# Substitutions in a minibinder modeled against a Bacteroidota thioredoxin

The starting design was a 64-residue minibinder with three helices, and it had no well-defined position on its target, a thioredoxin from Bacteroidota. All structures and effects on binding described here were computed, and none was measured experimentally.

Target sequence: MKKIQTLLVYSFLLFAFASTAYSQNVKLLTVDQLYERVNKGKDSTYVVNFWATWCGPCVKELPHFEKLQSEYKTEKLAVLLVSVDFKSKLNSAVIPFVKRKKMKNEVFLLNESSPQEYIDRIDPSWSGSIPATIFIKGDKRKFIETELTYDQLLTEYKKL

Starting design: MEEFRAFLDRHPEARELAEFMLERLAERYLRAQGRPVSDDLSDEETLAIVEEIEEKHFESYFRQ

Structure prediction before any mutation:
Amino acid sequence: MKKIQTLLVYSFLLFAFASTAYSQNVKLLTVDQLYERVNKGKDSTYVVNFWATWCGPCVKELPHFEKLQSEYKTEKLAVLLVSVDFKSKLNSAVIPFVKRKKMKNEVFLLNESSPQEYIDRIDPSWSGSIPATIFIKGDKRKFIETELTYDQLLTEYKKL
Amino acid sequence: MEEFRAFLDRHPEARELAEFMLERLAERYLRAQGRPVSDDLSDEETLAIVEEIEEKHFESYFRQ
């Protein structure tokens, strides 16, 4: 009896940890795959944030994106957090960061070889500075390359 | 510049993006000045232009 209950508790704990680890998965994403995702969801609003684990202002604003997704969960909204950390840093930096911060948004690592290959494809006006955020709904698009307060983030979301 | 170099020493993974940003800053500055812009700005050319930007920003700040 006690041994069976102990095994069931361990199984439950292992299942709970597995579920938590699965929800913190970081996927690789190319620019083409990003736009493919957006084009399939023309009725949805996409808020795409470019960040890195080493970027202090990026990290400071990340909770605002979680708050937005949570408070507007009944709307057709997808907040996509796209890290520009090196691909080689996925397991050593990005995944541990996502787990440590308990990030709940969809998190990606950009799968492009260099800034020369992705920055202009995302926005020709982009200097490359992070944080940077795209707001997309159908054909409507706005690009902002500055740290946002929650009120600024919400205002831009509602303008679409 | 010294604080920025120290940051890049701690975070070498930011170096490619930082180099892109400085080159683009230099190119945009030259275009705004009506000066020729090479497709192949060297690192030395880029840094010289960045220093020119910093000097002009400093002078403009103190002239107000």

Each variant was built on and compared with the reference, the best design up to that point. All substitutions were in the binder.

## E16D

E16D left predicted binding essentially unchanged. The shorter acidic side chain in helix 2 lay against target F86 and P115, whereas the starting design had no reliable placement. These contacts brought no clear advantage, and the substitution was not retained.

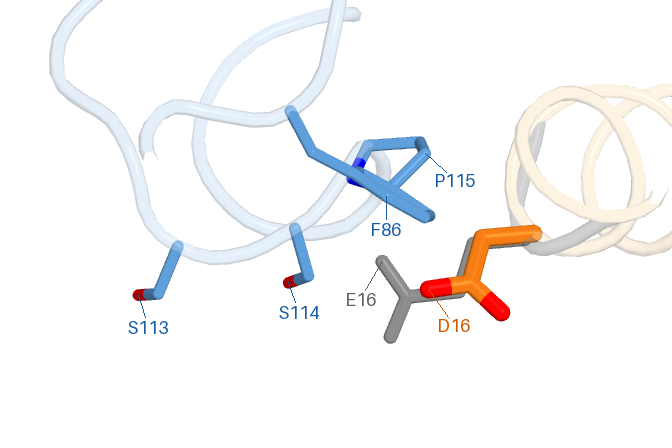
E16D with target F86, S113, S114 and P115, showing the old side chain in gray, the new one in orange and target residues in blue. Here and below, any dashes link polar atoms that lie close in one sampled model; the discussion ignores those that don't recur across predictions.

## R24L

The predicted effect of R24L was negative. It replaced a charged hydrogen-bond donor in helix 2 with a hydrophobic side chain. Neither design docked reliably, so no specific contact could explain the decline.

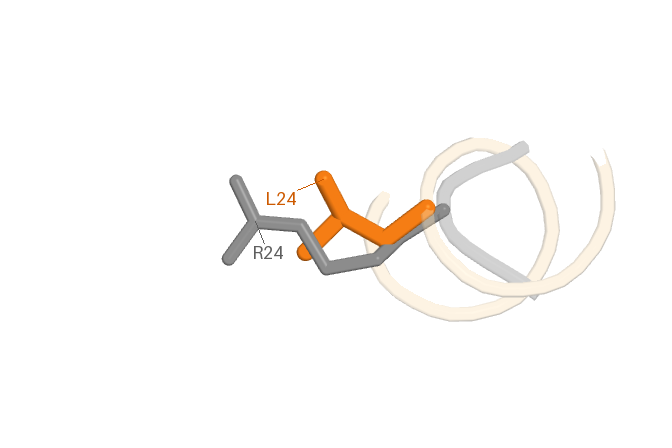
R24L, with the old binder superposed on the new pose and no target residue near enough to show.

## L17F

L17F was predicted to destabilize the complex. An aromatic ring in place of the helix 2 leucine added bulk, but the binder's placement remained uncertain and the cause could not be traced.

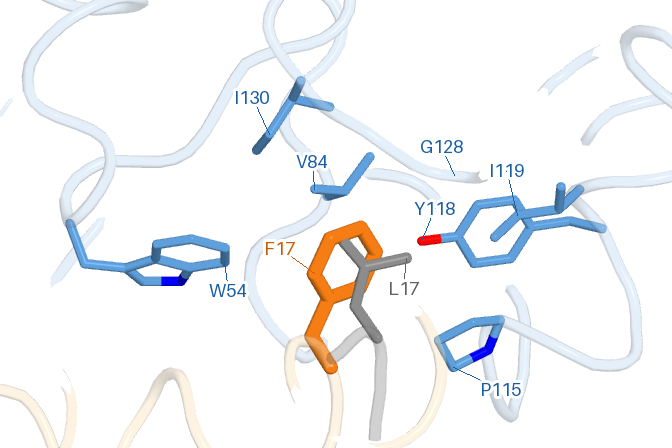
L17F with target W54, V84, P115, Y118, I119, G128 and I130.

## E13K+E16F

For E13K+E16F, the predicted effect was negative. The pair reversed a charge in the loop before helix 2 and made an acidic helix position aromatic. No dependable interface emerged, and the two effects could not be separated.

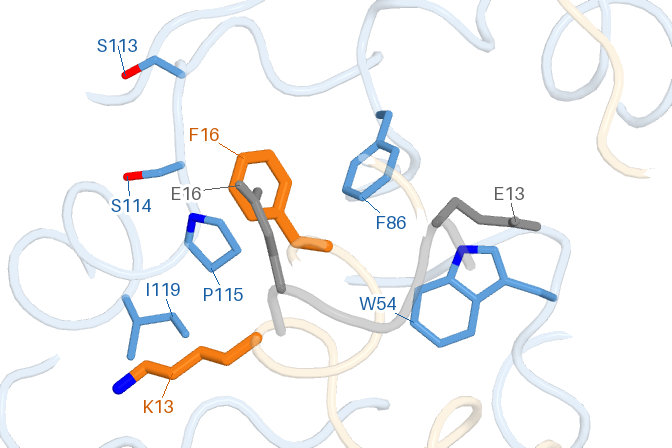
E13K+E16F with target W54, F86, S113, S114, P115 and I119.

## A14M+F20Y

Combining A14M and F20Y was predicted to destabilize the complex. Methionine enlarged a small loop residue, and tyrosine added a hydroxyl to a helix 2 ring. The binding position stayed unresolved, leaving the decline unexplained.

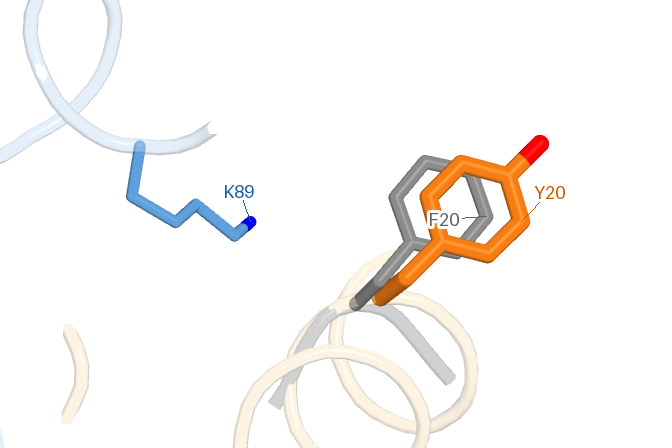
F20Y with target K89, the old binder superposed on the new pose.

## A14F+F20L

A14F+F20L had a negative predicted effect. It introduced a ring in the loop and removed one from helix 2, again without yielding a defined pose. The starting design remained the reference.

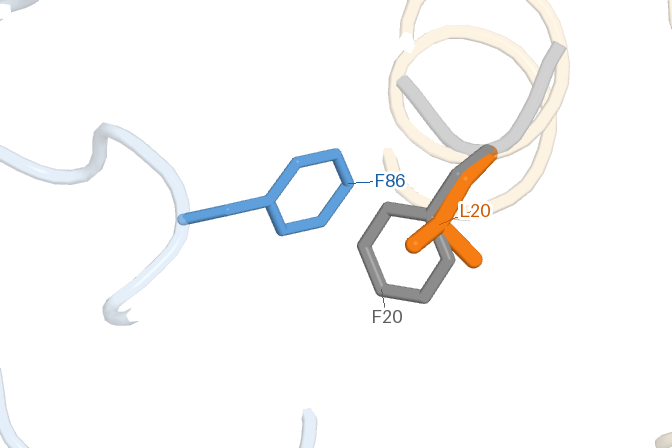
F20L with target F86, the old binder superposed on the new pose.

## E13L

L at loop position 13, the substitution E13L, was predicted to destabilize the complex. Exchanging the carboxylate for a hydrophobic group produced no trustworthy contacts from which to infer a reason.

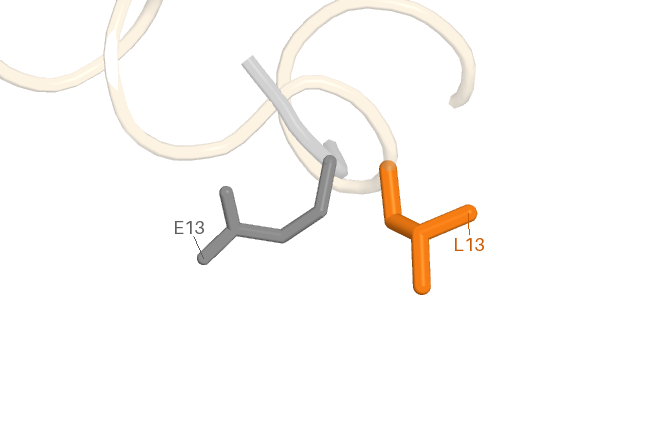
E13L, with the old binder superposed on the new pose and no target residue within drawing range.

## A26G

The predicted effect of A26G was positive, and this variant became the reference. The binder now had a defined pose, with A14 against target W54, F20 against target P115, Q116 and I119, and M21 along target S127–S129. G26, in helix 2, made no persistent contact with the target. Glycine usually weakens helices, but removing the methyl group may have let the binder's helices settle differently. The contacts did not establish a mechanism.

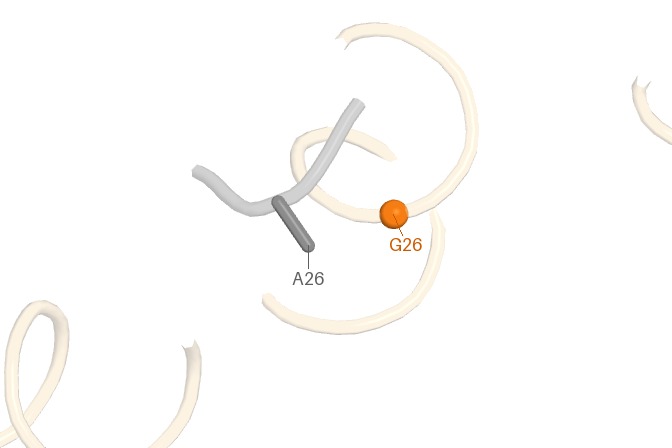
A26G, with no target residue close enough to appear.

## M21A+E54Y

M21A+E54Y was predicted to destabilize the complex. Where M21 had rested on target S127, G128 and S129, alanine only grazed them. Binder position 54, in helix 3, made no lasting target contact with either side chain.

Binder L17 gained contact with target I130, and F20 and R24 with target S127. Binder E13, however, lost its contacts with target D85 and K89 and its hydrogen bond to the F86 backbone. Poorer coverage of the S127–S129 loop was a plausible cause, although M21A was not tested alone.

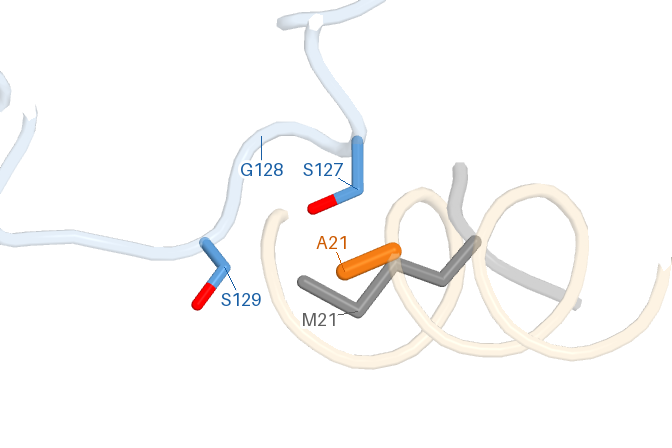
M21A with target S127, G128 and S129.

## E16D+E51Q

The predicted effect of E16D+E51Q was neutral, and neither substitution was kept. D16 touched target F86 and P115 just as E16 had, suggesting that either side-chain length sufficed. Position 51, in helix 3, engaged the target as neither acid nor amide.

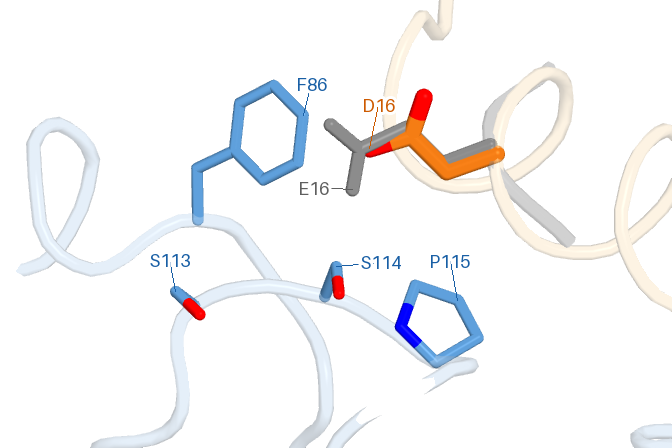
E16D with target F86, S113, S114 and P115.

## A14L

A14L was predicted to destabilize the complex severely. A14 had sat against the indole of target W54, and with leucine the binder lost its defined pose. The loop probably had little room at this point, an inference consistent with the earlier declines of the pairs containing A14M and A14F.

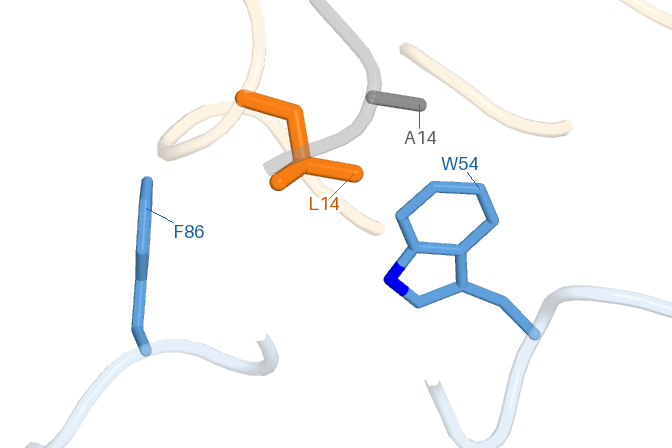
A14L with target W54 and F86, the variant superposed on the earlier design's pose.

## E51Q

On its own, E51Q made no appreciable difference to predicted binding and was not retained. Neither side chain held a contact with the target, so the charge at this position appeared dispensable.

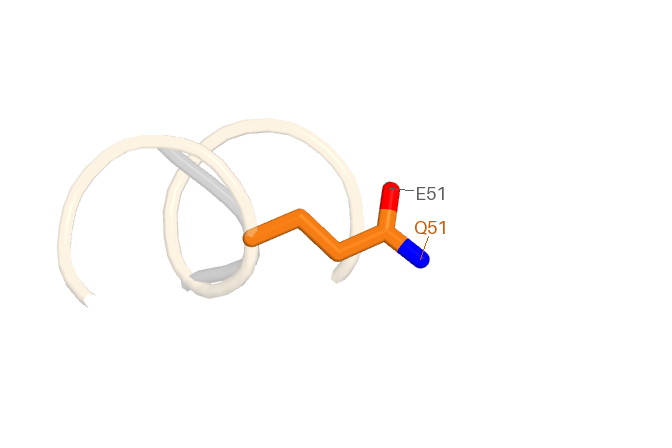
E51Q, with no target residue near enough to show.

## F20Y+H57Y

With F20Y+H57Y, the predicted effect was negative. Y20 preserved the packing on target P115, Q116 and I119, reached S127, and hydrogen-bonded to D120. In helix 3, Y57 leaned on target S129 but lacked the hydrogen bond that H57 had made to it.

Binder M21 also lost contact with target S127, and binder E23 lost its hydrogen bond to target Q116. These losses may have outweighed the new bond, but neither tyrosine could be assigned sole responsibility.

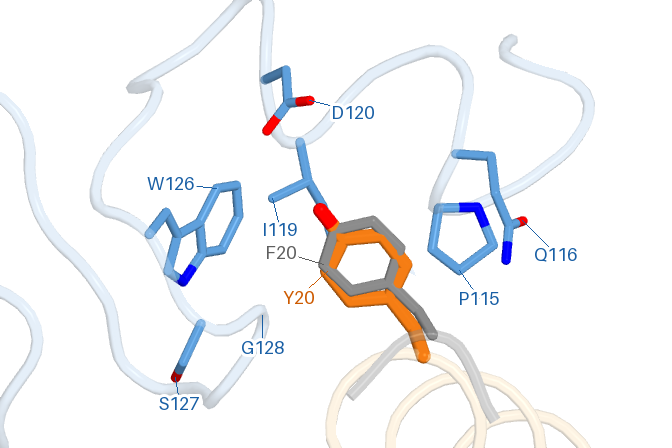
F20Y with target P115, Q116, I119, D120, W126, S127 and G128.

## F7R

F7R was predicted to destabilize the complex. F7, in helix 1, had contacted target W54, whereas arginine found no stable partner on the target and the pose shifted. Binder H11 and E13 also left W54, and P12 left target F86.

In exchange, binder A14 met target F86, E16 hydrogen-bonded to target S114, and F20 reached target S127. Replacing a hydrophobic ring with a charge may have disturbed the arrangement of helix 1 and the following loop.

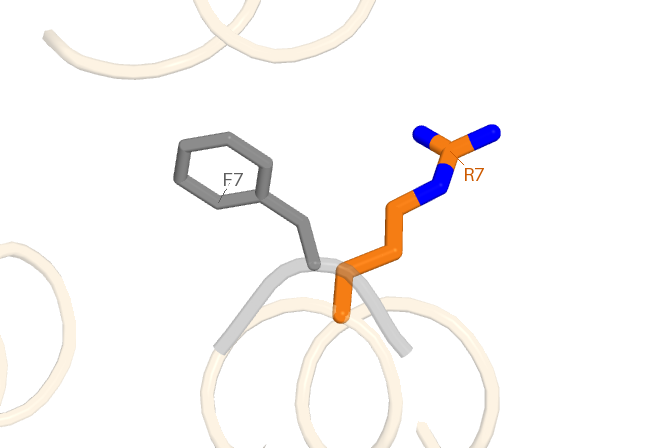
F7R, with the old binder superposed on the new pose and no target residue within drawing range.

## E16D+L25N

E16D+L25N was predicted to stabilize the complex substantially and became the reference, with G26 carried along. D16 maintained the contacts with target F86 and P115. In helix 2, L25 had made no sustained target contact, and N25 only brushed target S127.

The larger changes lay elsewhere. Binder E13 formed a backbone hydrogen bond to target W54, and F20 extended its packing to target S127 and G128. Binder F7 and H11 left W54 and P12 left F86, so those contacts were not essential in this arrangement.

Because E16D had been neutral earlier, L25N may have driven the gain by reseating helix 2. It was not tested alone, however, and the two substitutions may have acted together.

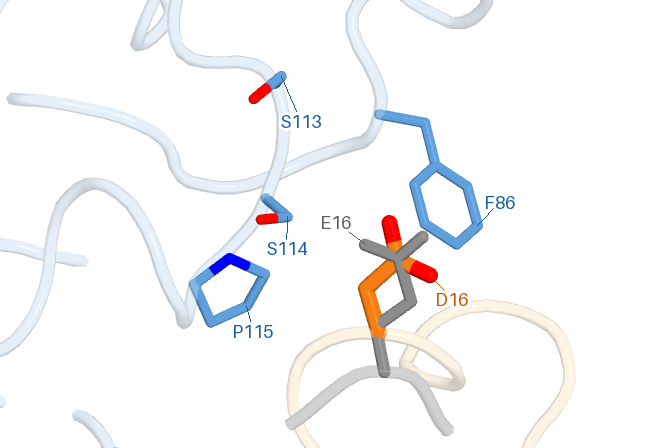
E16D with target F86, S113, S114 and P115.

## E51Q

On the new reference, E51Q had a negligible predicted effect and was not kept. Position 51 still had no persistent target contact, whether charged or neutral.

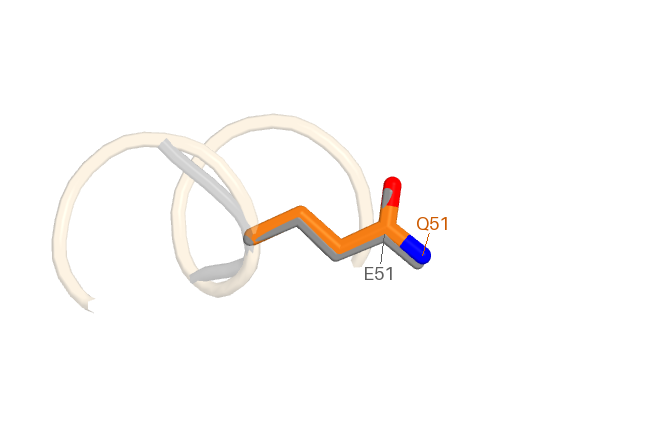
E51Q, with no target residue close enough to appear.

## F20E+R24H

The predicted effect of F20E+R24H was strongly negative. F20 had spanned target P115, Q116, I119, S127 and G128. R24 had formed a salt bridge with target D120, hydrogen-bonded to the backbone of P124 and W126, and rested on S127. After the substitutions, the binder could no longer be placed reliably.

Glutamate probably suited the partly hydrophobic patch near D120 poorly, and the shorter, mostly uncharged histidine was unlikely to reproduce arginine's bonds. Their separate contributions were not resolved.

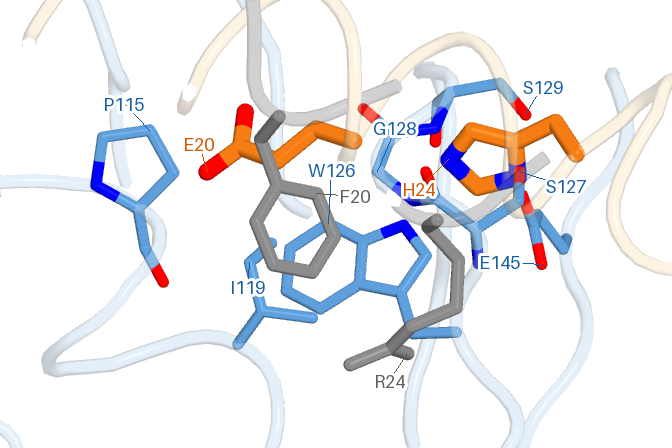
F20E+R24H with target P115, I119, W126, S127, G128, S129 and E145, the variant superposed on the earlier design's pose.

## Final design

The best design carried E16D+L25N+A26G. Its modeled interface was well defined, and its predicted binding was far better than that of the starting design.

Final sequence: MEEFRAFLDRHPEARDLAEFMLERNGERYLRAQGRPVSDDLSDEETLAIVEEIEEKHFESYFRQ

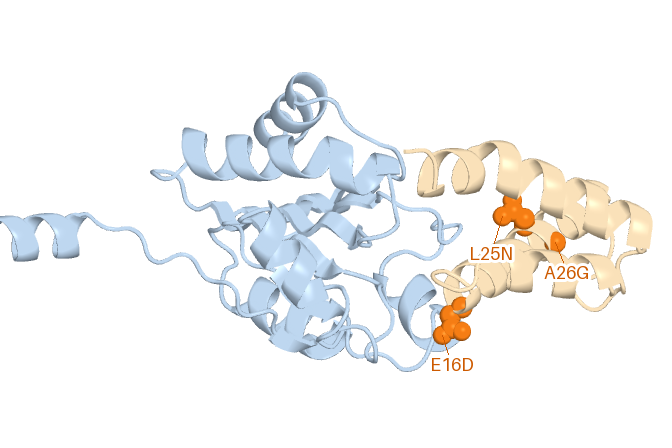
The final complex, with the target in pale blue, the binder in pale orange and side chains that differ from the start as orange spheres.

## What the predictions favored at this site

Helix 2 carried much of the interface. The predictions favored hydrophobic side chains at its center: binder L17 against target W54, P115, G128 and I130, F20 between the target's P115–I119 segment and S127–G128, and M21 over target G128 and S129. At binder position 16, either acidic residue fitted against target F86 and P115.

Polar side chains complemented this packing. Binder E23 hydrogen-bonded to target Q116, R24 engaged target D120 and the P124 and W126 backbone, and R28 bonded to the target S125 backbone. The long, cationic arginines appeared well suited to this loop's carbonyl groups.

Target W54 was surrounded by binder E13, a small A14, L17 and the aromatic Y61 and F62 of helix 3. Y61 also touched target C55 and I130 and hydrogen-bonded to the backbone of G56 and I130. Binder H57 and S60 lay against target S129 and P57, respectively. Positions 23, 28 and 60–62 were never varied, so their roles rested on modeled contacts alone.

The predictions disfavored bulk at binder position 14, phenylalanine at 17, leucine at 13 or 24, and arginine at 7. Every variant that replaced F20 or M21 also fared worse, though always with a second substitution present. Both gains involved positions 25 or 26, which had little direct target contact, suggesting that the predictions favored preserving the contact residues while adjusting how helix 2 presented them.